Target: coiled-coil-helix-coiled-coil-helix domain-containing protein 7 from Calanoida, possibly one domain of it: MGKKEDACQVTAVKDPCWRERQFSMKCLDDNGYDKSMCAAHFENFKQCKAFWMNVKFARRKQGLYPLVPESEEERAQFRKKFRDTGEVPTTA

Starting binder, an antibody Fv, heavy chain then light chain, each numbered sequentially: VH: QVQLVESGGGVVQPGGSLRLSCAASGFTFEWHTIHWVRQVPGKGLEWVAIIMSFFGSQYYADSVQGRFTISRDNSKKTLFLRMNSLRAEDTAVYYCAKDLGYTGFFDYWGQGTLVTVSS VL: DIQMTQSPSTLSASVGDRVTITCRASQGIYNDLAWYQQKPGKAPKLLIYKASNLQSGVPSRFSGSGSGTEFTLTITSLQPEDFATYYCQQGEDWPTFGQGTKVEIK

In silico complex, binder last:
């Protein structure tokens, strides 16, 4: 989290994990598609998807919309709050 | 390959309890989210509950909130649904369904187990 | 909850026909829609996800299109094994399903 490239913010409006997906693909490209070299990137991508699905369901339970924040700044705040508290956040 | 097998269905009176099981194989159970989805015989499908992989958080449809409990045992590769305070409208075939990559779509389903709530 | 409405409820067709089933969402769901096929006594089978992506192992005569609130499933040359009930399902919110479209022999 906290990637600092502006292109990530522009392309992430609908997919909060697009960056993690791209890192997995880059690892495969860099390693001749040897998946064993990229296990950590694959797990990071899965955990990113699981985190935001959890946020979606938690916010739906509270009636908060949009279910997943659309701005990268707000998403970064959610990730920081989870790191700091260990609890799935519903607000920034 | 991927296999999901439900069990524990049966006939129960209103207010009764049942526990359903879903045995899973053919995929890395710990890395995948599995849901319960039910279908009233001859009618439509209704999502029931999810337990999140990695996090363990549980979420329920409004119609079952407070009465049903989803859980999972990673060592046994098994998903559970404890159903309390059953009502006639809970009568359905209950499926466990594997989530397709955290999309909320269901790529593999079990064959289902019938729960009948009848006085 | 996002309501999903399918039309028609029942469709009579012959082998070889082109069949189109429509699914409408009560609010925008982008492309977060799946289609399932279900035969009597069997579990649903995923056909299409994210509105237009064909699931592995599903014949290419099946296709999906649409976005926002209106979606279609098309079967370009109906086969005997395609007589079944079809359901749409949105994944933008808590999953909800259409009421089903039964495709039966004319």
């Amino acid at each position: 989290m906290g990637k600092k490239e502006d292109a990530c913010q522009v392309t992430a409006v609908k997919d909060p994990c697009w960056r993690e997906r791209q890192f997995s693909m880059k690892c495969l490209d860099d390693n001749g598609y040897d998946k064993s070299m990229c296990a950590a990137h694959f797990e990071n991508f899965k955990q990113c998807k699981a985190f935001w699905m959890n946020v979606k369901f938690a916010r739906r339970k509270q009636g908060l919309y949009p279910l997943v924040p659309e701005s990268e700044e707000e998403r970064a705040q959610f990730r920081k709050k989870f790191r700091d508290t260990g609890e799935v956040p519903t607000t920034a | 390959q991927v296999q999901l097998v439900e069990s524990g269905g049966g006939v129960v009176q209103p207010g009764g309890s049942l526990r359903l099981s879903c045995a899973a194989s053919g995929f890395t159970f710990e890395w995948h989210t599995i849901h319960w989805v039910r279908q009233v015989p001859g009618k439509g499908l209704e999502w029931v509950a999810i337990i999140m992989s990695f996090f363990g958080s549980q979420y329920y449809a409004d119609s079952v909130q407070g009465r049903f409990t989803i859980s999972r045992d990673n060592s046994k590769k098994t998903l559970f649904l404890r159903m309390n305070s059953l009502r006639a409208e809970d009568t359905a075939v209950y499926y466990c369904a594997k989530d397709l990559g955290y999309t909320g779509f269901f790529d593999y389903w079990g064959q289902g187990t019938l729960v009948t709530v009848s006085s | 909850d996002i309501q999903m409405t399918q039309s028609p409820s029942t469709l009579s067709a012959s082998v070889g026909d082109r069949v189109t089933i429509t699914c409408r969402a009560s609010q925008g769901i982008y492309n977060d829609l799946a289609w399932y096929q279900q035969k009597p006594g069997k579990a649903p089978k995923l056909l299409i996800y994210k509105a237009s992506n064909l699931q592995s192992g599903v014949p290419s005569r099946f296709s999906g299109s649409g976005s926002g609130t209106e979606f279609t499933l098309t079967i370009t040359s109906l086969q005997p094994e395609d007589f079944a009930t079809y359901y749409c399902q949105q994944g933008e919110d808590w999953p909800t399903f259409g009421q089903g479209t039964k495709v039966e022999i004319k």

Every structure and every binding outcome here is computed; none has been measured in an assay.

How would heavy-chain F55W and Y102F, together with light-chain E92W, change the binder's engagement with the target?

Prediction: the variant weakens engagement by a large margin, and the parent stays as it was. In the parent, heavy-chain Phe55 (CDR-H2) packs against target Ala50, Phe51 and Phe82, and heavy-chain Tyr102 (CDR-H3) covers target Lys46, Lys49, Ala50 and Met53. Light-chain Glu92 (CDR-L3) only grazes target Lys56 and Leu67. The variant's modelled pose is too uncertain to read new contacts from. Swapping acidic Glu92 for Trp removes a negative charge near a lysine, which may contribute, but the three substitutions cannot be separated.

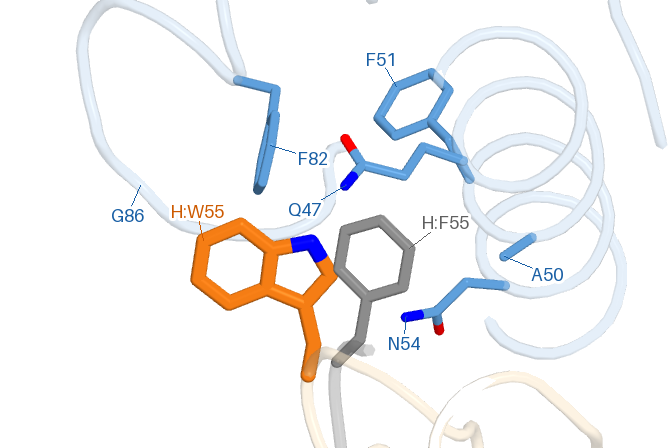
Heavy-chain F55W laid onto the parent's pose, with the old side chain gray, the new one orange and target residues, including Ala50, Phe51 and Phe82, blue. Only one of the repeated predictions is pictured each time, with dashes for its possible hydrogen bonds; the text follows the consensus of the predictions, so the two can differ.

What is the expected binding outcome of heavy-chain F54Y and G101R with light-chain E92D?

Prediction: probably much diminished binding, so the parent is kept. Heavy-chain Phe54 (CDR-H2) packs on target Lys46, Gln47 and Ala50 in the parent, while heavy-chain Gly101 (CDR-H3) lies lightly against target Lys49. Light-chain Glu92 again has only slight contact with Lys56 and Leu67. No trustworthy placement emerges for the new side chains. Arg101 would bring a positive charge near the positive Lys49, a plausible source of repulsion, though the other two substitutions may matter as well.

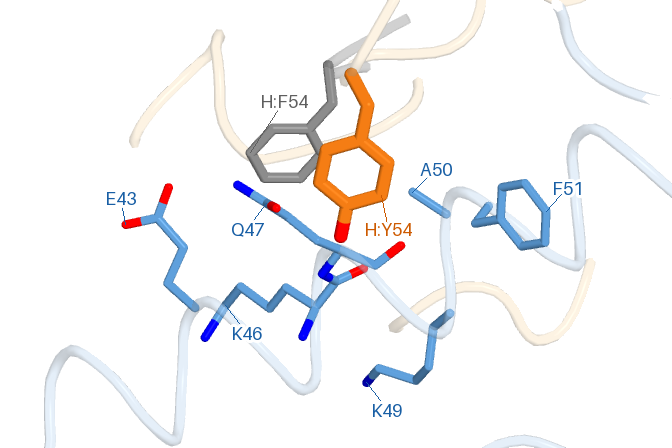
Heavy-chain F54Y laid onto the parent's pose, near target Lys46, Gln47 and Ala50.

If you can, please tell me: with the variant carrying heavy-chain Y59K and light-chain D93M and W94D, does the binder become less sticky toward the target?

Prediction: yes, far less sticky; the parent is unchanged. Heavy-chain Tyr59 (CDR-H2) hydrogen-bonds to target Asn54 and packs on Asn54, Phe57 and Ala58. In CDR-L3, light-chain Asp93 forms a salt bridge with target Arg60 and a hydrogen bond to Tyr65, while Trp94 packs on Phe57, Arg60 and Lys61. The variant has no reliable pose to compare. Uncharged Met93 cannot keep the salt bridge to Arg60, which is one likely cost among three simultaneous changes.

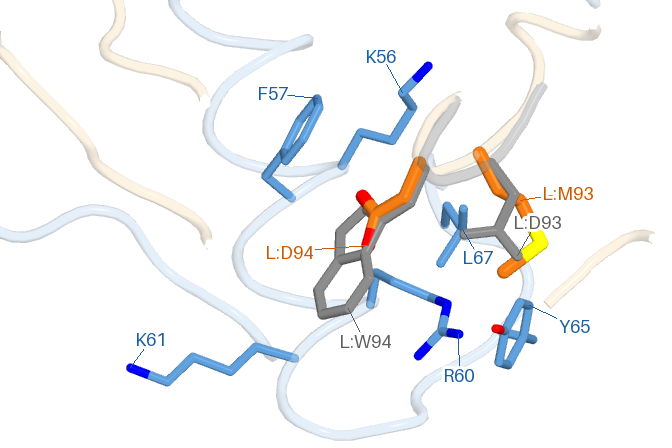
Light-chain D93M and W94D laid onto the parent's pose, around target Phe57, Arg60, Lys61 and Tyr65.

True or false: heavy-chain D99W with light-chain G91D strengthens binding to the target.

Prediction: false; binding gets much weaker, and neither substitution is carried forward. Heavy-chain Asp99 (CDR-H3) packs on target Met53 in the parent, and the backbone of light-chain Gly91 (CDR-L3) hydrogen-bonds to target Lys56. The model gives no dependable view of what replaces these contacts. Both new side chains are larger than the old ones, so crowding is a reasonable suspicion, but which one does the harm is unresolved.

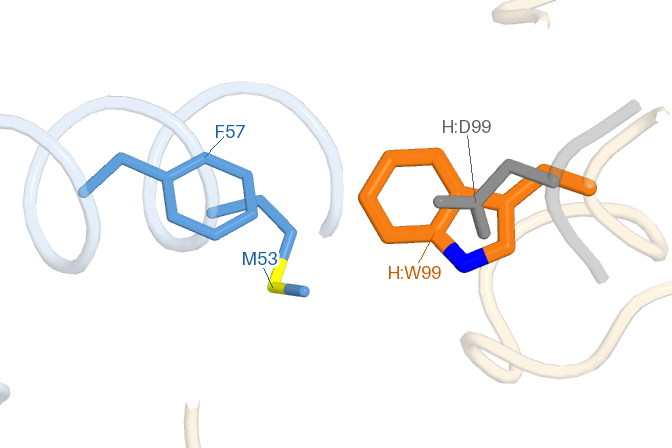
Heavy-chain D99W beside target Met53 and Phe57.

How would heavy-chain F55M and Y59W change the binder's engagement with the target?

Prediction: they leave engagement about unchanged, and the parent is retained. Met55 keeps contact with target Phe51 and Phe82 and touches Asn54, but leaves Ala50. Trp59 keeps the hydrogen bond to Asn54 and the packing on Phe57 and Ala58, and adds Lys61. Nearby, heavy-chain Tyr60, Asp62 and Gln65 gain polar contacts with Lys61, while heavy-chain Trp31, Ile50 and Phe54 lose contacts with Lys46, Met53 and Gln47 respectively. The gains and losses may roughly cancel.

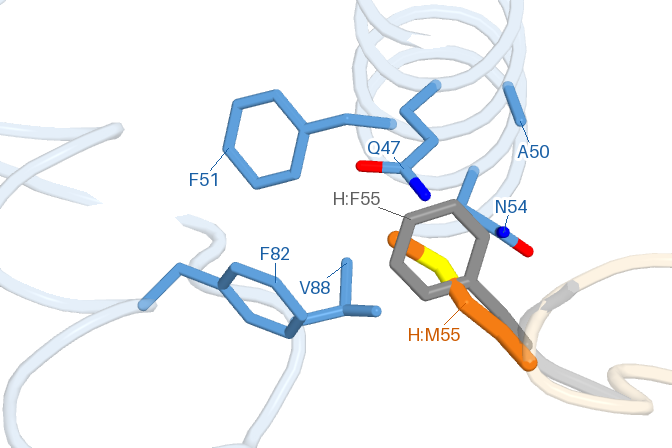
Heavy-chain F55M near target Ala50, Phe51, Asn54 and Phe82.

What is the expected binding outcome of light-chain Y30H and D93I?

Prediction: probably much diminished binding; the parent remains in place. Light-chain Tyr30 (CDR-L1) hydrogen-bonds to target Lys14 in the parent. Light-chain Asp93 packs on Arg60 and Leu67, bonds to Tyr65 and pairs its charge with Arg60. The variant's arrangement at the interface is not predicted with confidence. Ile93 is greasy and uncharged, so it cannot answer Arg60's positive charge; Y30H may also contribute.

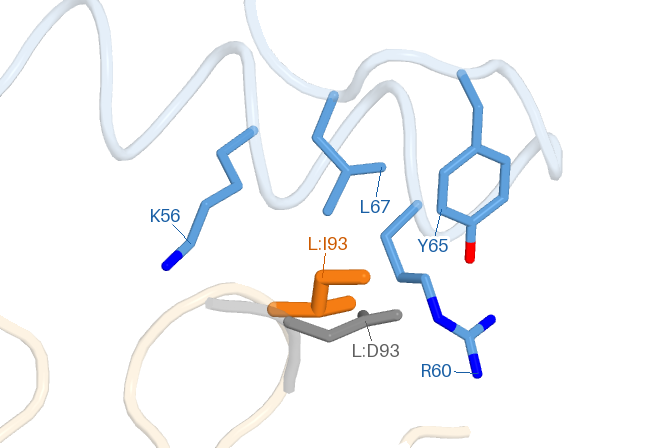
Light-chain D93I laid onto the parent's pose, near target Arg60, Tyr65 and Leu67.

If you can, please tell me: with the heavy-chain M52L and F55I variant, does the binder become less sticky toward the target?

Prediction: yes, less sticky, so the parent stands. Both positions are in CDR-H2. Leu52 packs on target Met53 and Asn54 just as Met52 does. Ile55 holds on to Phe82 but trades Ala50 and Phe51 for Asn54 and Val88. Elsewhere, heavy-chain Phe54 loses Gln47, and heavy-chain Tyr59 loses its hydrogen bond to Asn54. That lost polar contact may explain part of the drop, though the pair of substitutions is not separated.

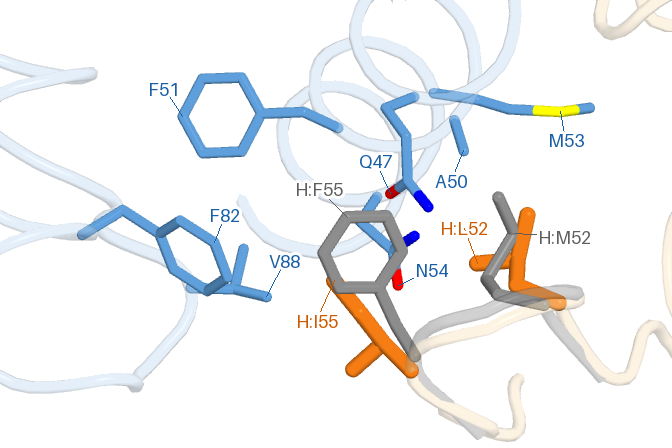
Heavy-chain M52L and F55I among target Ala50, Phe51, Met53, Asn54, Phe82 and Val88.

True or false: heavy-chain H35W, Y59Q and Y102W together strengthen binding to the target.

Prediction: false; binding gets much weaker, and the parent is kept. Heavy-chain His35 (CDR-H1) has only a marginal contact with target Met53. Tyr59 bonds to Asn54 and packs on Phe57 and Ala58, and Tyr102 spans Lys46, Lys49, Ala50 and Met53. The new contacts cannot be read reliably. Gln59 is polar but has no aromatic ring to set against Phe57, a possible weakness; the two added tryptophans may be to blame too.

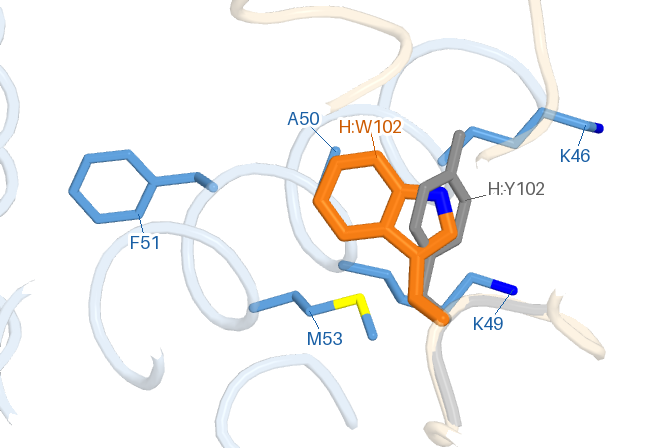
Heavy-chain Y102W laid onto the parent's pose, over target Lys46, Lys49, Ala50 and Met53.

How would heavy-chain S53N and G56N change the binder's engagement with the target?

Prediction: they strengthen engagement, and both join the parent. In CDR-H2, Ser53 barely reaches target Ala50 beforehand, and Gly56 has no lasting contact. Afterwards neither asparagine holds a steady contact with the target. The contacts therefore do not explain the gain, nor show which substitution brings it.

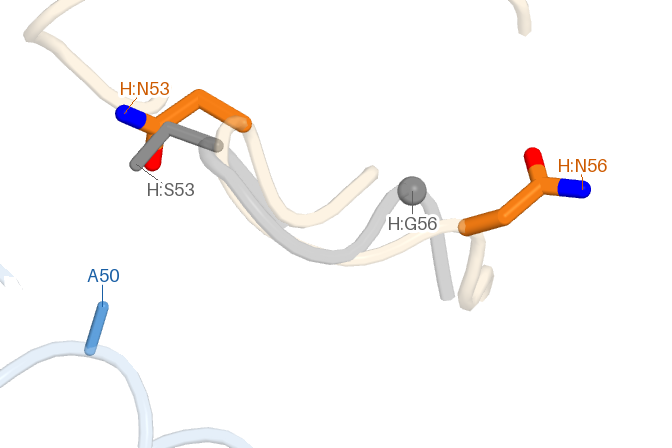
Heavy-chain S53N and G56N, with target Ala50 nearby.

What is the expected binding outcome of heavy-chain M52F and F55G?

Prediction: probably improved binding; both substitutions enter the parent. Met52 packs on target Ala50, Met53 and Asn54, whereas Phe52 packs on Met53, Asn54 and Phe57. Phe55 gives up its contacts with Ala50, Phe51, Asn54, Phe82 and Val88, as Gly55 has no steady contact. Contacts from heavy-chain Trp31 to Glu43, Phe54 to Gln47 and Tyr59's packing on Asn54 also go. The new aromatic contact between Phe52 and target Phe57 may outweigh these losses, but the pair is only seen together.

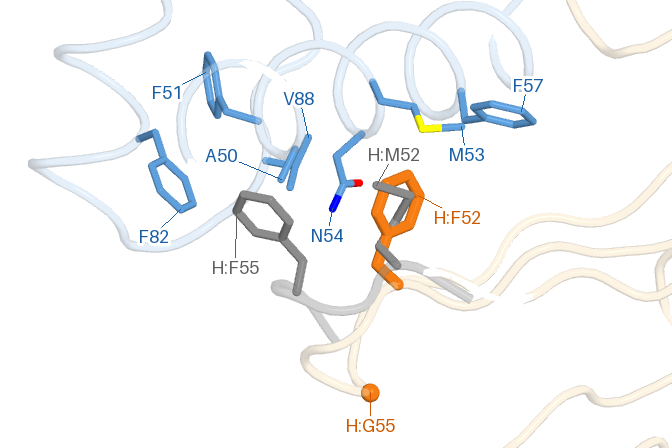
Heavy-chain M52F and F55G near target Met53, Asn54, Phe57 and Phe82.

If you can, please tell me: with the heavy-chain S57N and Y59I variant, does the binder become less sticky toward the target?

Prediction: yes, much less sticky, and the parent does not change. In CDR-H2, Ser57 and Tyr59 each hydrogen-bond to target Asn54, and Tyr59 also packs on Phe57 and Ala58. The variant yields no pose firm enough to interpret. Ile59 has neither a polar group for Asn54 nor an aromatic ring for Phe57, a likely handicap, though S57N could add to it.

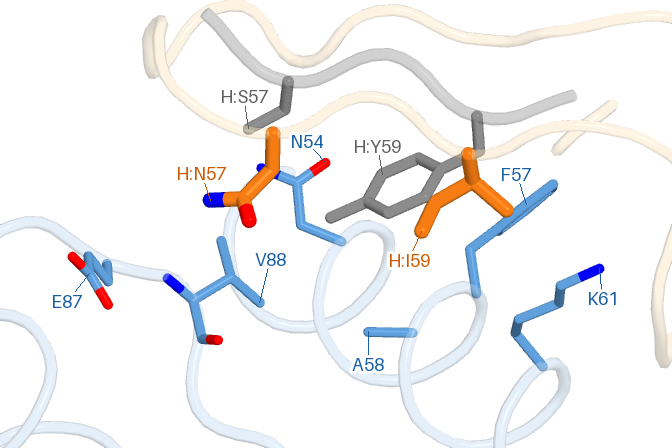
Heavy-chain S57N and Y59I near target Asn54, Phe57, Ala58 and Lys61.

True or false: heavy-chain H35V with light-chain P95F strengthens binding to the target.

Prediction: false; binding gets weaker, and the parent holds. Val35 loses His35's faint contact with target Met53. In CDR-L3, Phe95 still packs on target Phe57, as Pro95 does. The backbone of heavy-chain Gly101 gains a hydrogen bond to Lys49, while heavy-chain Asp99 loses Met53. This mixed exchange does not clearly account for the result.

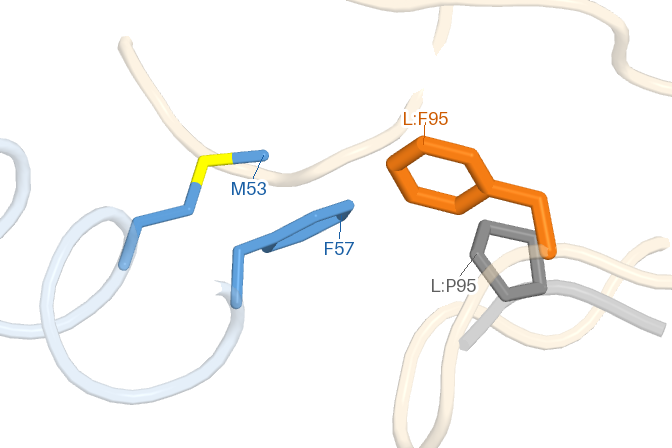
Light-chain P95F near target Met53 and Phe57.

How would heavy-chain F52W and Y102V change the binder's engagement with the target?

Prediction: they weaken engagement greatly, so neither is adopted. The parent's Phe52 packs on target Met53, Asn54 and Phe57, and its Tyr102 covers Lys46, Lys49, Ala50 and Met53. The model is unsure how the variant sits. Val102 is smaller than Tyr and has no ring, so it probably covers less of that patch; the bulkier Trp52 may also hurt.

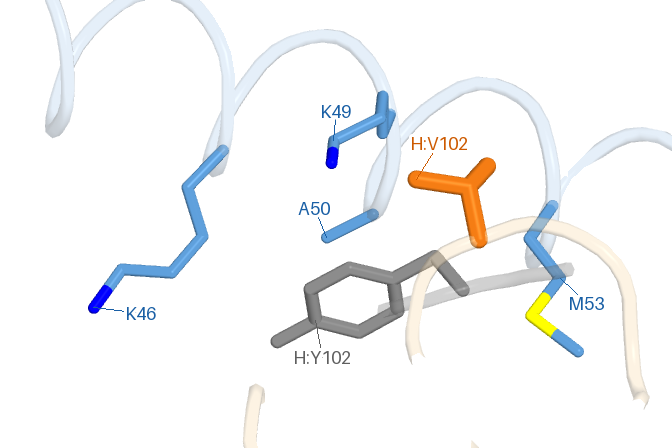
Heavy-chain Y102V laid onto the parent's pose, near target Lys46, Lys49, Ala50 and Met53.

What is the expected binding outcome of heavy-chain F54G and G101D with light-chain P95L?

Prediction: probably improved binding, and all three become part of the parent. Phe54 no longer has a steady target contact before the change, and Gly54 has none after it. Asp101 packs on target Lys49 and forms a salt bridge with it, where Gly101 barely reaches. Leu95 keeps the packing on Phe57. Light-chain Glu92 gains a backbone hydrogen bond to Lys56, and light-chain Asp93 gains packing on Tyr65. The opposite charges of Asp101 and Lys49 offer a plausible reason, not an isolated one.

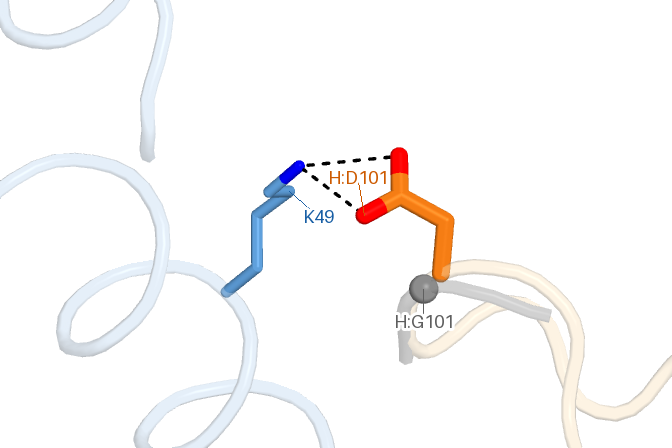
Heavy-chain G101D beside target Lys49.

If you can, please tell me: with the heavy-chain T28S and Q58K variant, does the binder become less sticky toward the target?

Prediction: no, about equally sticky; the parent stays. Neither position, in CDR-H1 and CDR-H2 respectively, has a steady target contact before or after. Light-chain Asp32 and Glu92 do lose their salt bridges with target Lys14, yet the predicted outcome hardly moves. Those charge pairs may therefore add little here.

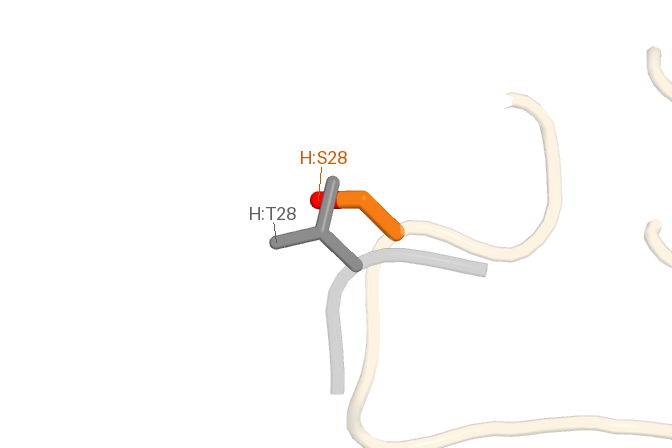
Heavy-chain T28S, with no target residue close enough to be drawn.

True or false: heavy-chain I34M with light-chain N31D strengthens binding to the target.

Prediction: false; binding is essentially unchanged, and the parent is kept. Heavy-chain position 34 (CDR-H1) has no steady target contact with either side chain. In CDR-L1, Asn31 has none, while Asp31 forms a salt bridge with target Lys14. Light-chain Asp32 and Glu92 already pair with that lysine in the parent, so a further negative charge may be redundant.

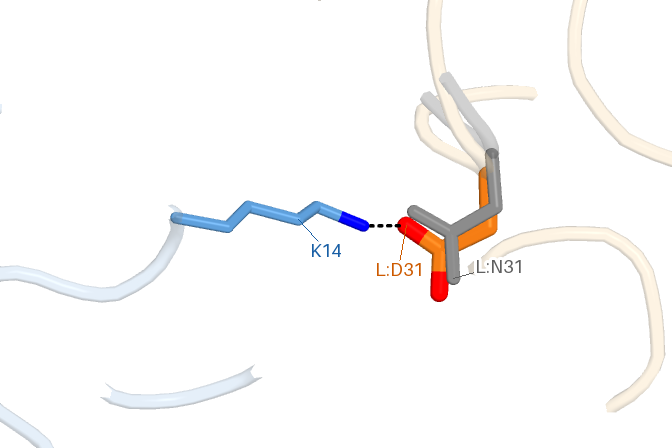
Light-chain N31D beside target Lys14.

The best design overall is the parent as it now stands, with heavy-chain S53N, G56N, M52F, F55G, F54G and G101D and light-chain P95L; it is predicted to bind far better than the starting binder: VH: QVQLVESGGGVVQPGGSLRLSCAASGFTFEWHTIHWVRQVPGKGLEWVAIIFNGGNSQYYADSVQGRFTISRDNSKKTLFLRMNSLRAEDTAVYYCAKDLDYTGFFDYWGQGTLVTVSS VL: DIQMTQSPSTLSASVGDRVTITCRASQGIYNDLAWYQQKPGKAPKLLIYKASNLQSGVPSRFSGSGSGTEFTLTITSLQPEDFATYYCQQGEDWLTFGQGTKVEIK

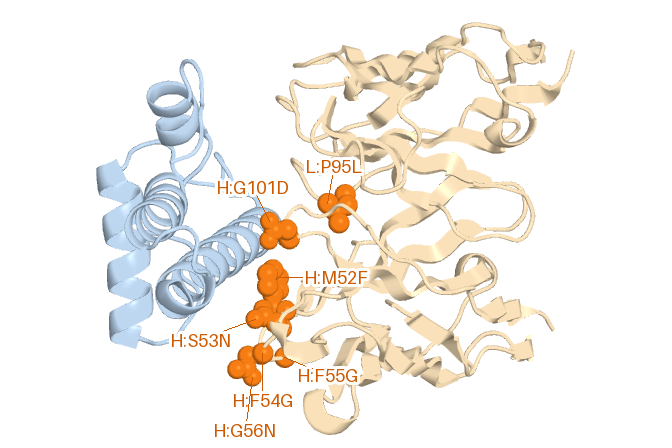
The whole final complex, with the target pale blue, the binder pale orange and the side chains that differ from the start shown as orange spheres.

What does this target want from a binder? The predictions favor an aromatic centre facing target Met53, Asn54 and Phe57. Heavy-chain position 59 looks best as Tyr, which bonds to Asn54 and packs on Phe57; Trp is tolerated in one pairing, while every variant with Lys, Gln or Ile there fares far worse. Phe suits heavy-chain position 52 in the best design, and the variants with Leu or Trp do worse. Tyr is the safe choice at heavy-chain 102, since the variants with Phe, Trp or Val all fall sharply, always alongside other changes. Heavy-chain Trp47 and Ile50 also pack on Phe57, but are never varied.

Around that centre, the target is rich in positive charge and favors acidic partners: heavy-chain Asp101 for Lys49 and light-chain Asp93 for Arg60. Arg at 101, or a greasy residue at light-chain 93, appears only in variants that do much worse. More acid near Lys14 seems to bring little. Light-chain Trp94 and a modest greasy residue at 95, such as Leu, cover Phe57.

Size is not a virtue everywhere. Glycine at heavy-chain 54 and 55 belongs to the best design, so large side chains there are not required. Bulk at heavy-chain 99 or light-chain 91 is best avoided, with the caution that those two changes are tried only together. Most of these lessons come from combined substitutions, so they are leads to test singly.